The target is TPD1 protein homolog 1-like, from Myrtoideae.

Target sequence: MAVFSHRRLVLHGSSSECTNRDISISQSRDSSSSGIPQFIVQIVNTCAAPRCSPSGIHLHCGWFASARVVNPRRFKRLSYDDCLVNGGEALNPSQIVRFTYSNSFMYPLVFKYAKFC

Starting minibinder sequence: NLEKILKKIQNKLLYIQDKFNEIIYEMIYGDDDDDDDDYYDAFNANGGGGGSKKTIIKLLKALLALLFAILVIIEIIIEIIRRREERQ

In silico complex, binder last:
């Protein structure tokens, strides 16, 4: 029984600065839907250094569109291949931004840029 | 040419969809106290109250779905054009 209690929360150990690798983006399909597929997205800051949190986080999102309403304060399309996370506000350590969208396929949401202090 | 025109139309329609998303979100969850929209769909909020706002939200959701369907069609057409040009 391997318990990964505290080590799981510290991915890179002793780094004192946040980097783009500390912004974790994950998606999963909700297989329970009977219509247009629904995807659950989670964006989390895994940075252990609390000096300041990344803000103005943008993702590559292609021609992002959703058949269902998405909370624009959590995730908002600005233009082609440019989507804003958390309304541009800082994503604090261990904070999770979660939202769902509906489309026939999963968009590859990839970190684009952010302001790191 | 046709691909360029379709991409301009696609960009305009996506902008309109973004505005519909904002409007519908504000109508459903737009008070100061409702911050968590992932738990409830508009159909799950059966408050039993007045039907006019519920009807308007349903109409706006239908318009959002129609706009989404148009965007899918445009994407398919652009992909067909792109595949025909891959032969160069």
């Amino acid at each position: 029984m391997a318990v990964f209690s505290h080590r799981r929360l510290v991915l890179h150990g002793s780094s004192s600065e946040c980097t783009n690798r500390d912004i974790s983006i994950s998606q999963s399909r909700d297989s329970s839907s009977s219509g247009i597929p629904q995807f659950i997205v989670q964006i989390v800051n895994t940075c252990a250094a609390p000096r300041c949190s990344p803000s103005g986080i943008h993702l590559h999102c292609g021609w992002f569109a959703s058949a269902r309403v998405v909370n624009p304060r959590r995730f908002k399309r600005l233009s082609y291949d440019d989507c804003l996370v958390n309304g541009g506000e800082a994503l604090n350590p261990s904070q999770i931004v979660r939202f769902t969208y509906s489309n026939s396929f999963m968009y590859p949401l990839v970190f684009k840029y952010a302001k790191f202090c | 040419n046709l691909e360029k025109i379709l991409k301009k139309i696609q960009n305009k329609l996506l902008y309109i969809q973004d505005k519909f998303n904002e409007i519908i979100y504000e109508m459903i969850y737009g008070d100061d106290d409702d911050d968590d929209d992932d738990y409830y769909d508009a159909f799950n909020a059966n408050g039993g109250g007045g039907g006019s706002k519920k009807t308007i939200i349903k109409l706006l959701k239908a318009l959002l779905a129609l706009l989404f369907a148009i965007l899918v069609i445009i994407e398919i057409i652009i992909e067909i054009i792109r595949r025909r040009e891959e032969r160069q």

Every structure and every effect on binding described here is predicted by computation, not measured.

The first mutant combines D41K in the binder's helix 2 with F68Q in helix 3, and predicted affinity decreases sharply. Binder Phe68 lies against the target's Ala65, Ser66, Ala67 and Asn103, whereas Asp41 has no steady partner. The mutant cannot be placed reliably on the target. Losing the ring is the likelier cause, though the two mutations are not separated.

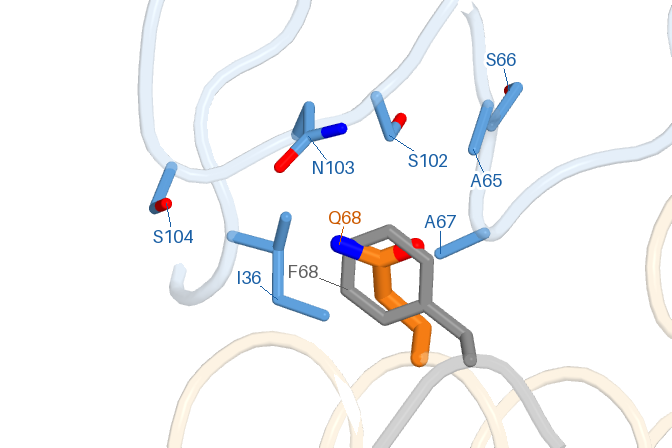
F68Q beside target Ala65, Ser66, Ala67 and Asn103, with the old side chain gray, the new one orange and target residues blue. Only one of the repeated predictions is pictured each time, with dashes for its possible hydrogen bonds; the description keeps to bonds found in a majority of the models.

With D18Q and N21L, both in helix 1, the binder is much less likely to bind, by the model. Asp18 normally forms a salt bridge with target Arg77, while Asn21 touches target Val69 and Val70 and hydrogen-bonds to the Val70 backbone. No convincing complex emerges. Glutamine lacks the charge and leucine's side chain cannot hydrogen-bond, so either loss could be responsible.

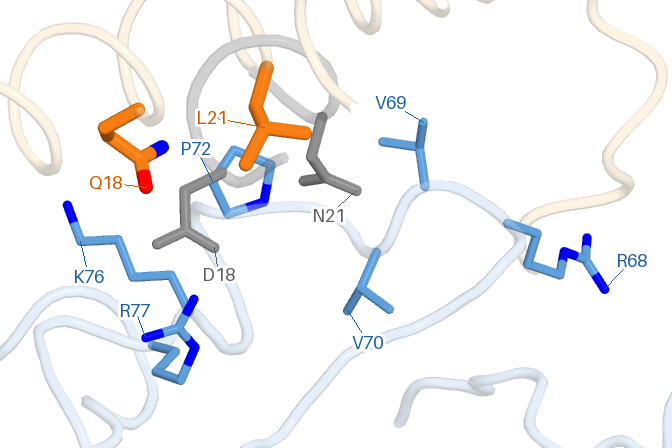
D18Q and N21L, shown with target Val69, Val70 and Arg77.

Q10E, earlier in helix 1, brings a large decrease in predicted affinity. Gln10 rests on target Trp63, and with glutamate there the binding mode becomes uncertain. The two side chains have nearly the same shape, which suggests that a negative charge is poorly tolerated beside this indole.

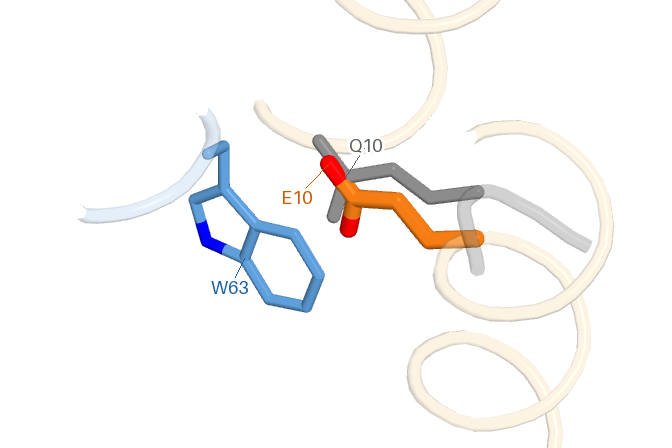
Q10E next to target Trp63.

F68N on its own makes binding far less likely, by the model. The phenyl ring that covers target Ala65 to Ala67 and Asn103 gives way to a short amide, and the binder finds no dependable placement. This shows that position 68 matters by itself, probably because the patch needs a broader surface against it.

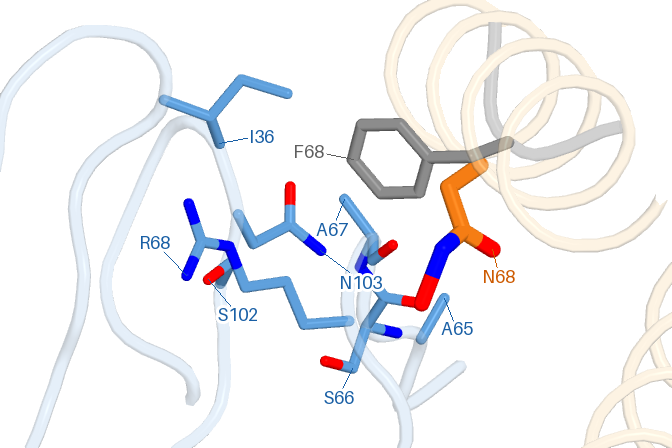
F68N facing target Ala65, Ser66, Ala67 and Asn103.

Shortening a helix 1 side chain with E22D leaves predicted affinity about the same. Aspartate keeps both the contact with target Pro72 and the salt bridge to Lys76, so either acid appears to reach. Binder Asn11 also comes to touch target Trp63. The starting design remains the running best.

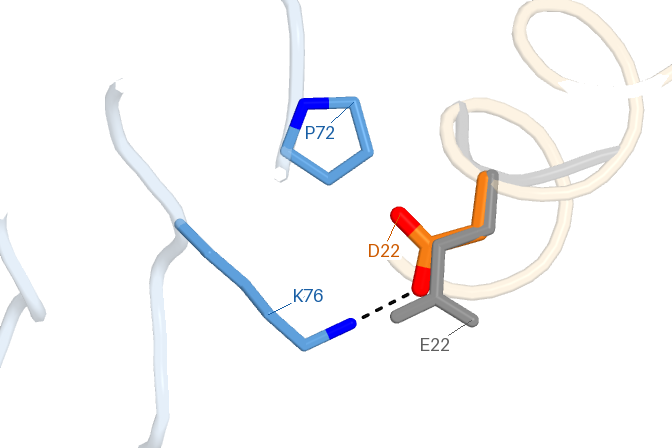
E22D with target Pro72 and Lys76.

The next mutant pairs L14A in helix 1 with Y40D in helix 2, and predicted affinity increases. Leu14 presses on target Trp63 and Arg77; alanine keeps the Trp63 contact and makes a backbone hydrogen bond to Arg77. Binder Gln10 gains a hydrogen bond to Trp63, and binder Asp37 now touches target Arg74. Position 40 has no steady contact before or after. A smaller residue at 14 may let the helix settle better, but the credit belongs to the pair, and both mutations enter the running best.

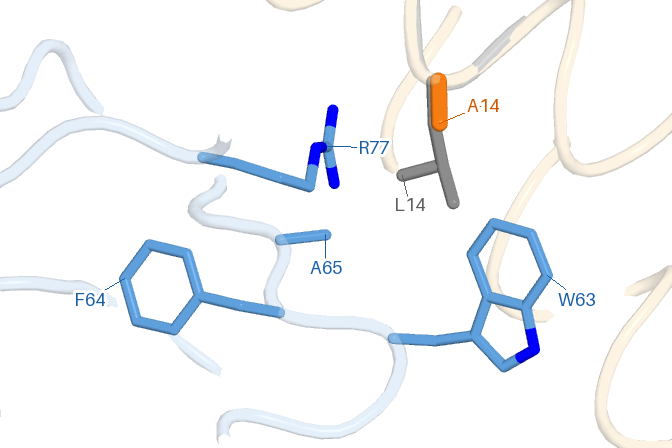
L14A near target Trp63 and Arg77.

D35G, in the binder's acidic loop, has no appreciable effect on predicted affinity. Asp35 forms a salt bridge with target Arg73 in the starting design, but in the running best it only grazes Arg73 and Arg74. Glycine makes no lasting contact, and there seems to be little to lose. The mutation is not kept.

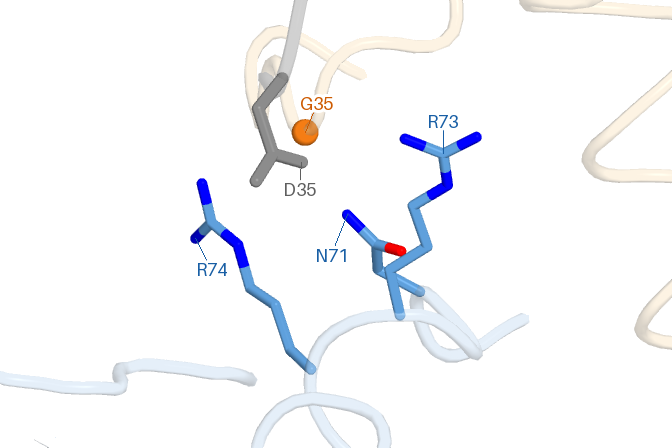
D35G with target Asn71, Arg73 and Arg74.

Tried again on the new running best, E22D is once more neutral for predicted affinity and is set aside. The contacts with target Pro72 and Lys76 survive. Binder Asp37 loses its packing and salt bridge with target Arg74, hinting that this loop interaction contributes little.

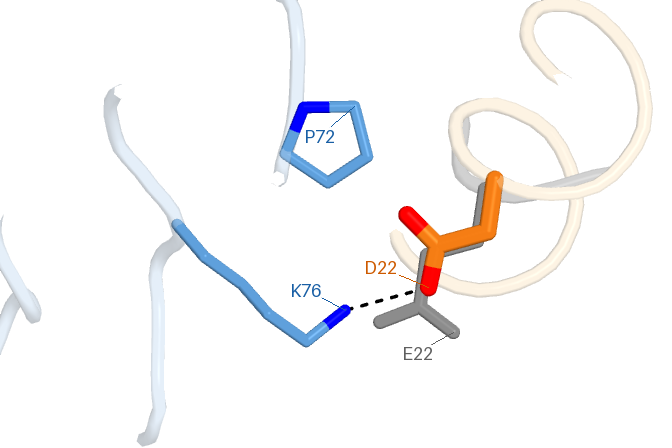
E22D alongside target Pro72 and Lys76.

Predicted affinity decreases steeply with N21P. Asn21 sits against target Val69 and hydrogen-bonds to the Val70 backbone, whereas the mutant has no well-defined bound position. Proline cannot donate that bond and probably distorts helix 1 as well. Loss of the bond would also fit the earlier mutant carrying leucine here.

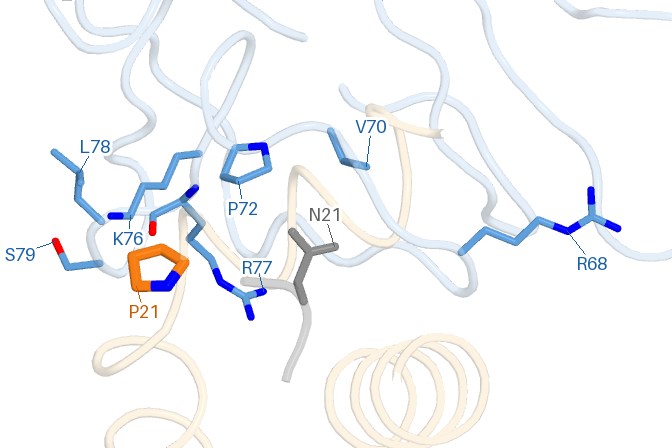
N21P overlaid on the earlier design's pose, with target Arg68, Val70 and Pro72.

F68D leaves the binder far less likely to bind, by the model. The ring's contacts with target Ala65 to Ala67 and Asn103 give way to no trustworthy arrangement. Aspartate is as short as asparagine, and burying its charge would presumably cost more still.

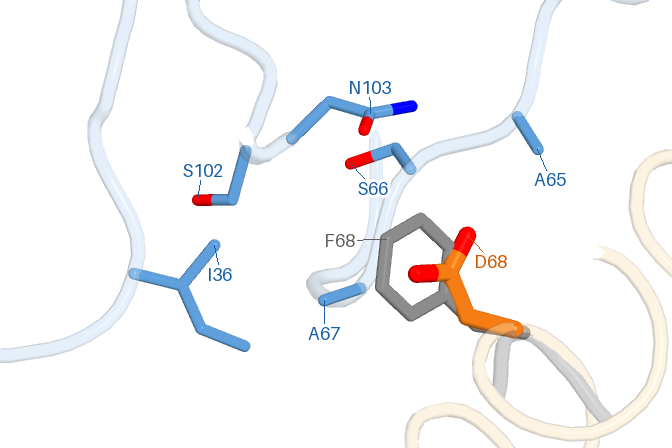
F68D overlaid on the earlier design's pose, with target Ala65, Ser66, Ala67 and Asn103.

Together, D37K in the loop and F68Y leave predicted affinity essentially unchanged. Lys37 keeps a backbone hydrogen bond to target Arg74 but loses aspartate's packing and salt bridge. Tyr68 preserves the phenylalanine contacts and adds hydrogen bonds to target Asn103 and the Ser104 backbone, while binder Glu75 gains packing and a hydrogen bond with target Trp63. Another aromatic ring thus seems acceptable at 68, although gains and losses may be cancelling. Neither mutation is carried forward.

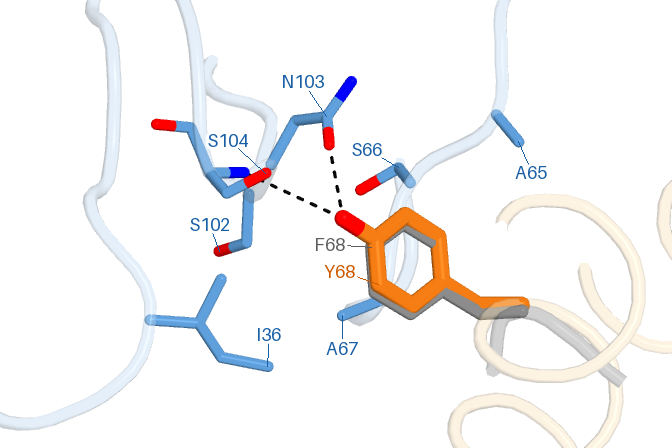
F68Y among target Ala65, Ser66, Ala67, Asn103 and Ser104.

The D35N mutant is about as likely to bind as the running best, by the model, and is not adopted. Aspartate's glancing contact with target Arg73 and Arg74 disappears, and binder Phe43 picks up a contact with target Arg68. As with glycine, the charge at 35 looks dispensable.

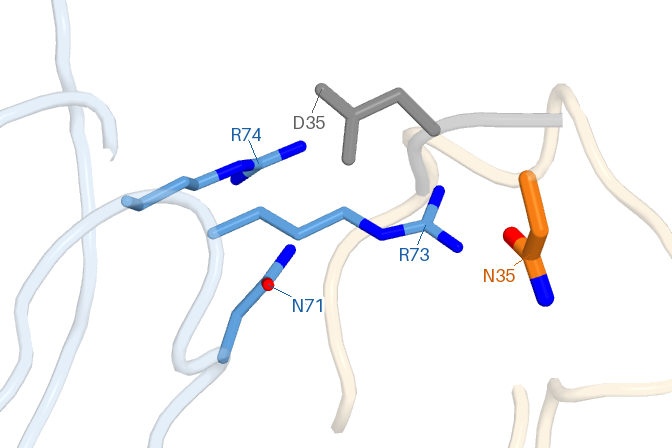
D35N near target Asn71, Arg73 and Arg74.

With Q17H in helix 1, predicted affinity increases. Gln17 hydrogen-bonds to the target's Ser66 backbone and to Arg77. Histidine keeps the first bond, gives up the second and lies against target Ala65 and Ser66; elsewhere, binder Asp37 stops packing against target Arg74. The ring plausibly helps by covering more of the target loop while still satisfying its backbone. Q17H joins the running best.

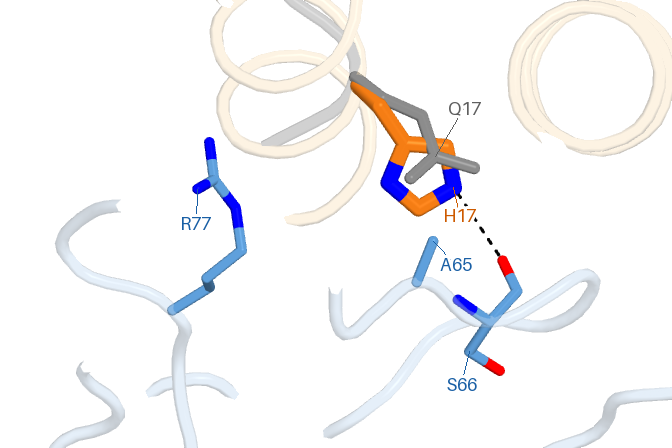
Q17H with target Ala65, Ser66 and Arg77.

Combining A14R with F68I greatly decreases predicted affinity. Ala14 touches target Trp63 and Phe68 covers the patch around target Ala67, but the mutant's position is too uncertain to assign new contacts. Arginine could crowd Trp63 or repel target Arg77, and branched isoleucine may be a poor substitute for a flat ring. Either or both could be at fault.

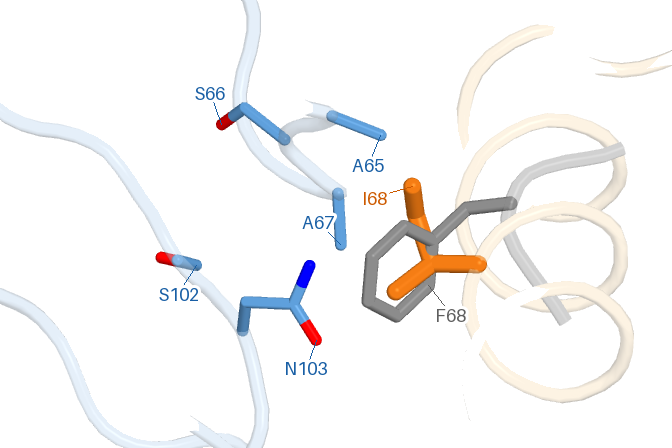
F68I opposite target Ala65, Ser66, Ala67 and Asn103.

Q10I makes little difference to predicted affinity, so the running best keeps glutamine. Isoleucine leans on target Trp63 just as glutamine does. Since both a polar and a hydrophobic neutral residue serve, charge looks the more likely explanation for the Q10E result.

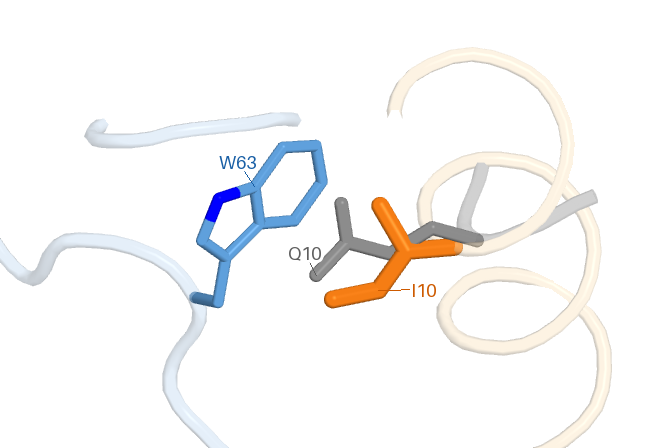
Q10I beside target Trp63.

A mutant with D36W in the loop and L64I in helix 3 is much less likely to bind, by the model. Residue 36 only brushes target Arg74 in either form. Leu64 fits against target Arg68 and Val69, whereas isoleucine scarcely reaches Ala67 and Val69. Branching closer to the backbone may spoil that packing, though a cost from the bulky tryptophan cannot be excluded.

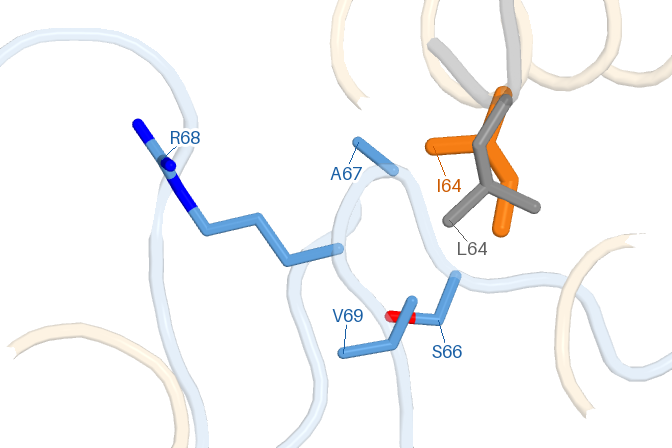
L64I with target Ala67, Arg68 and Val69.

F68H produces a large increase in predicted affinity and becomes part of the running best. Histidine retains the packing against target Ala65, Ser66, Ala67 and Asn103, and adds hydrogen bonds to the Ala65 backbone and to Asn103. The patch appears to want a flat ring with suitably placed polar atoms. Polarity alone does not suffice in asparagine or aspartate, and tyrosine presents its polar group farther out.

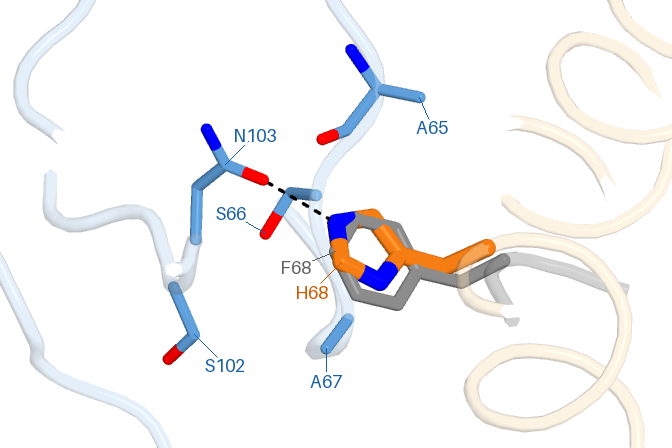
F68H beside target Ala65, Ser66, Ala67 and Asn103.

The best design overall carries L14A, Q17H, Y40D and F68H. By the model, it is far more likely to bind than the starting design, and its interface is predicted with confidence.

Final sequence: NLEKILKKIQNKLAYIHDKFNEIIYEMIYGDDDDDDDDYDDAFNANGGGGGSKKTIIKLLKALLALLHAILVIIEIIIEIIRRREERQ

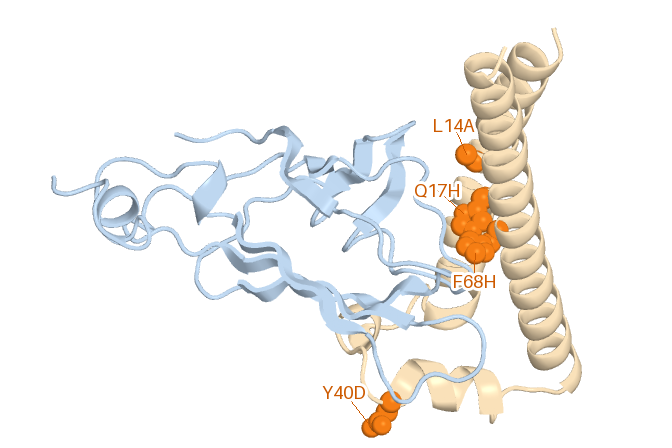
The whole final complex, with the target pale blue, the binder pale orange and side chains that differ from the start as orange spheres.

The predictions favor a binder that lays helices 1 and 3 along the target's stretch from Trp63 to Arg77 and reaches Asn103. The clearest preference is for rings that both pack and hydrogen-bond around target Ala65 and Ser66, with histidine the best residue tried at binder positions 17 and 68. Beside target Trp63, they favor an uncharged residue at 10 and probably a small one at 14, although alanine arrives only together with Y40D.

They also support keeping binder Asn21 for the target's Val70 backbone and, on the evidence of double mutants, binder Asp18 for Arg77 and Leu64 for Arg68 and Val69. Binder Ile24 and Tyr25 contact target Val69, and Glu26 pairs with target Arg73, but their preferences are untested. Either acid serves at 22, and loop position 35 is tolerant. The things to avoid, by these predictions, are a non-aromatic residue at 68, a negative charge at 10 and proline at 21, along with, less certainly, arginine at 14 and isoleucine at 64.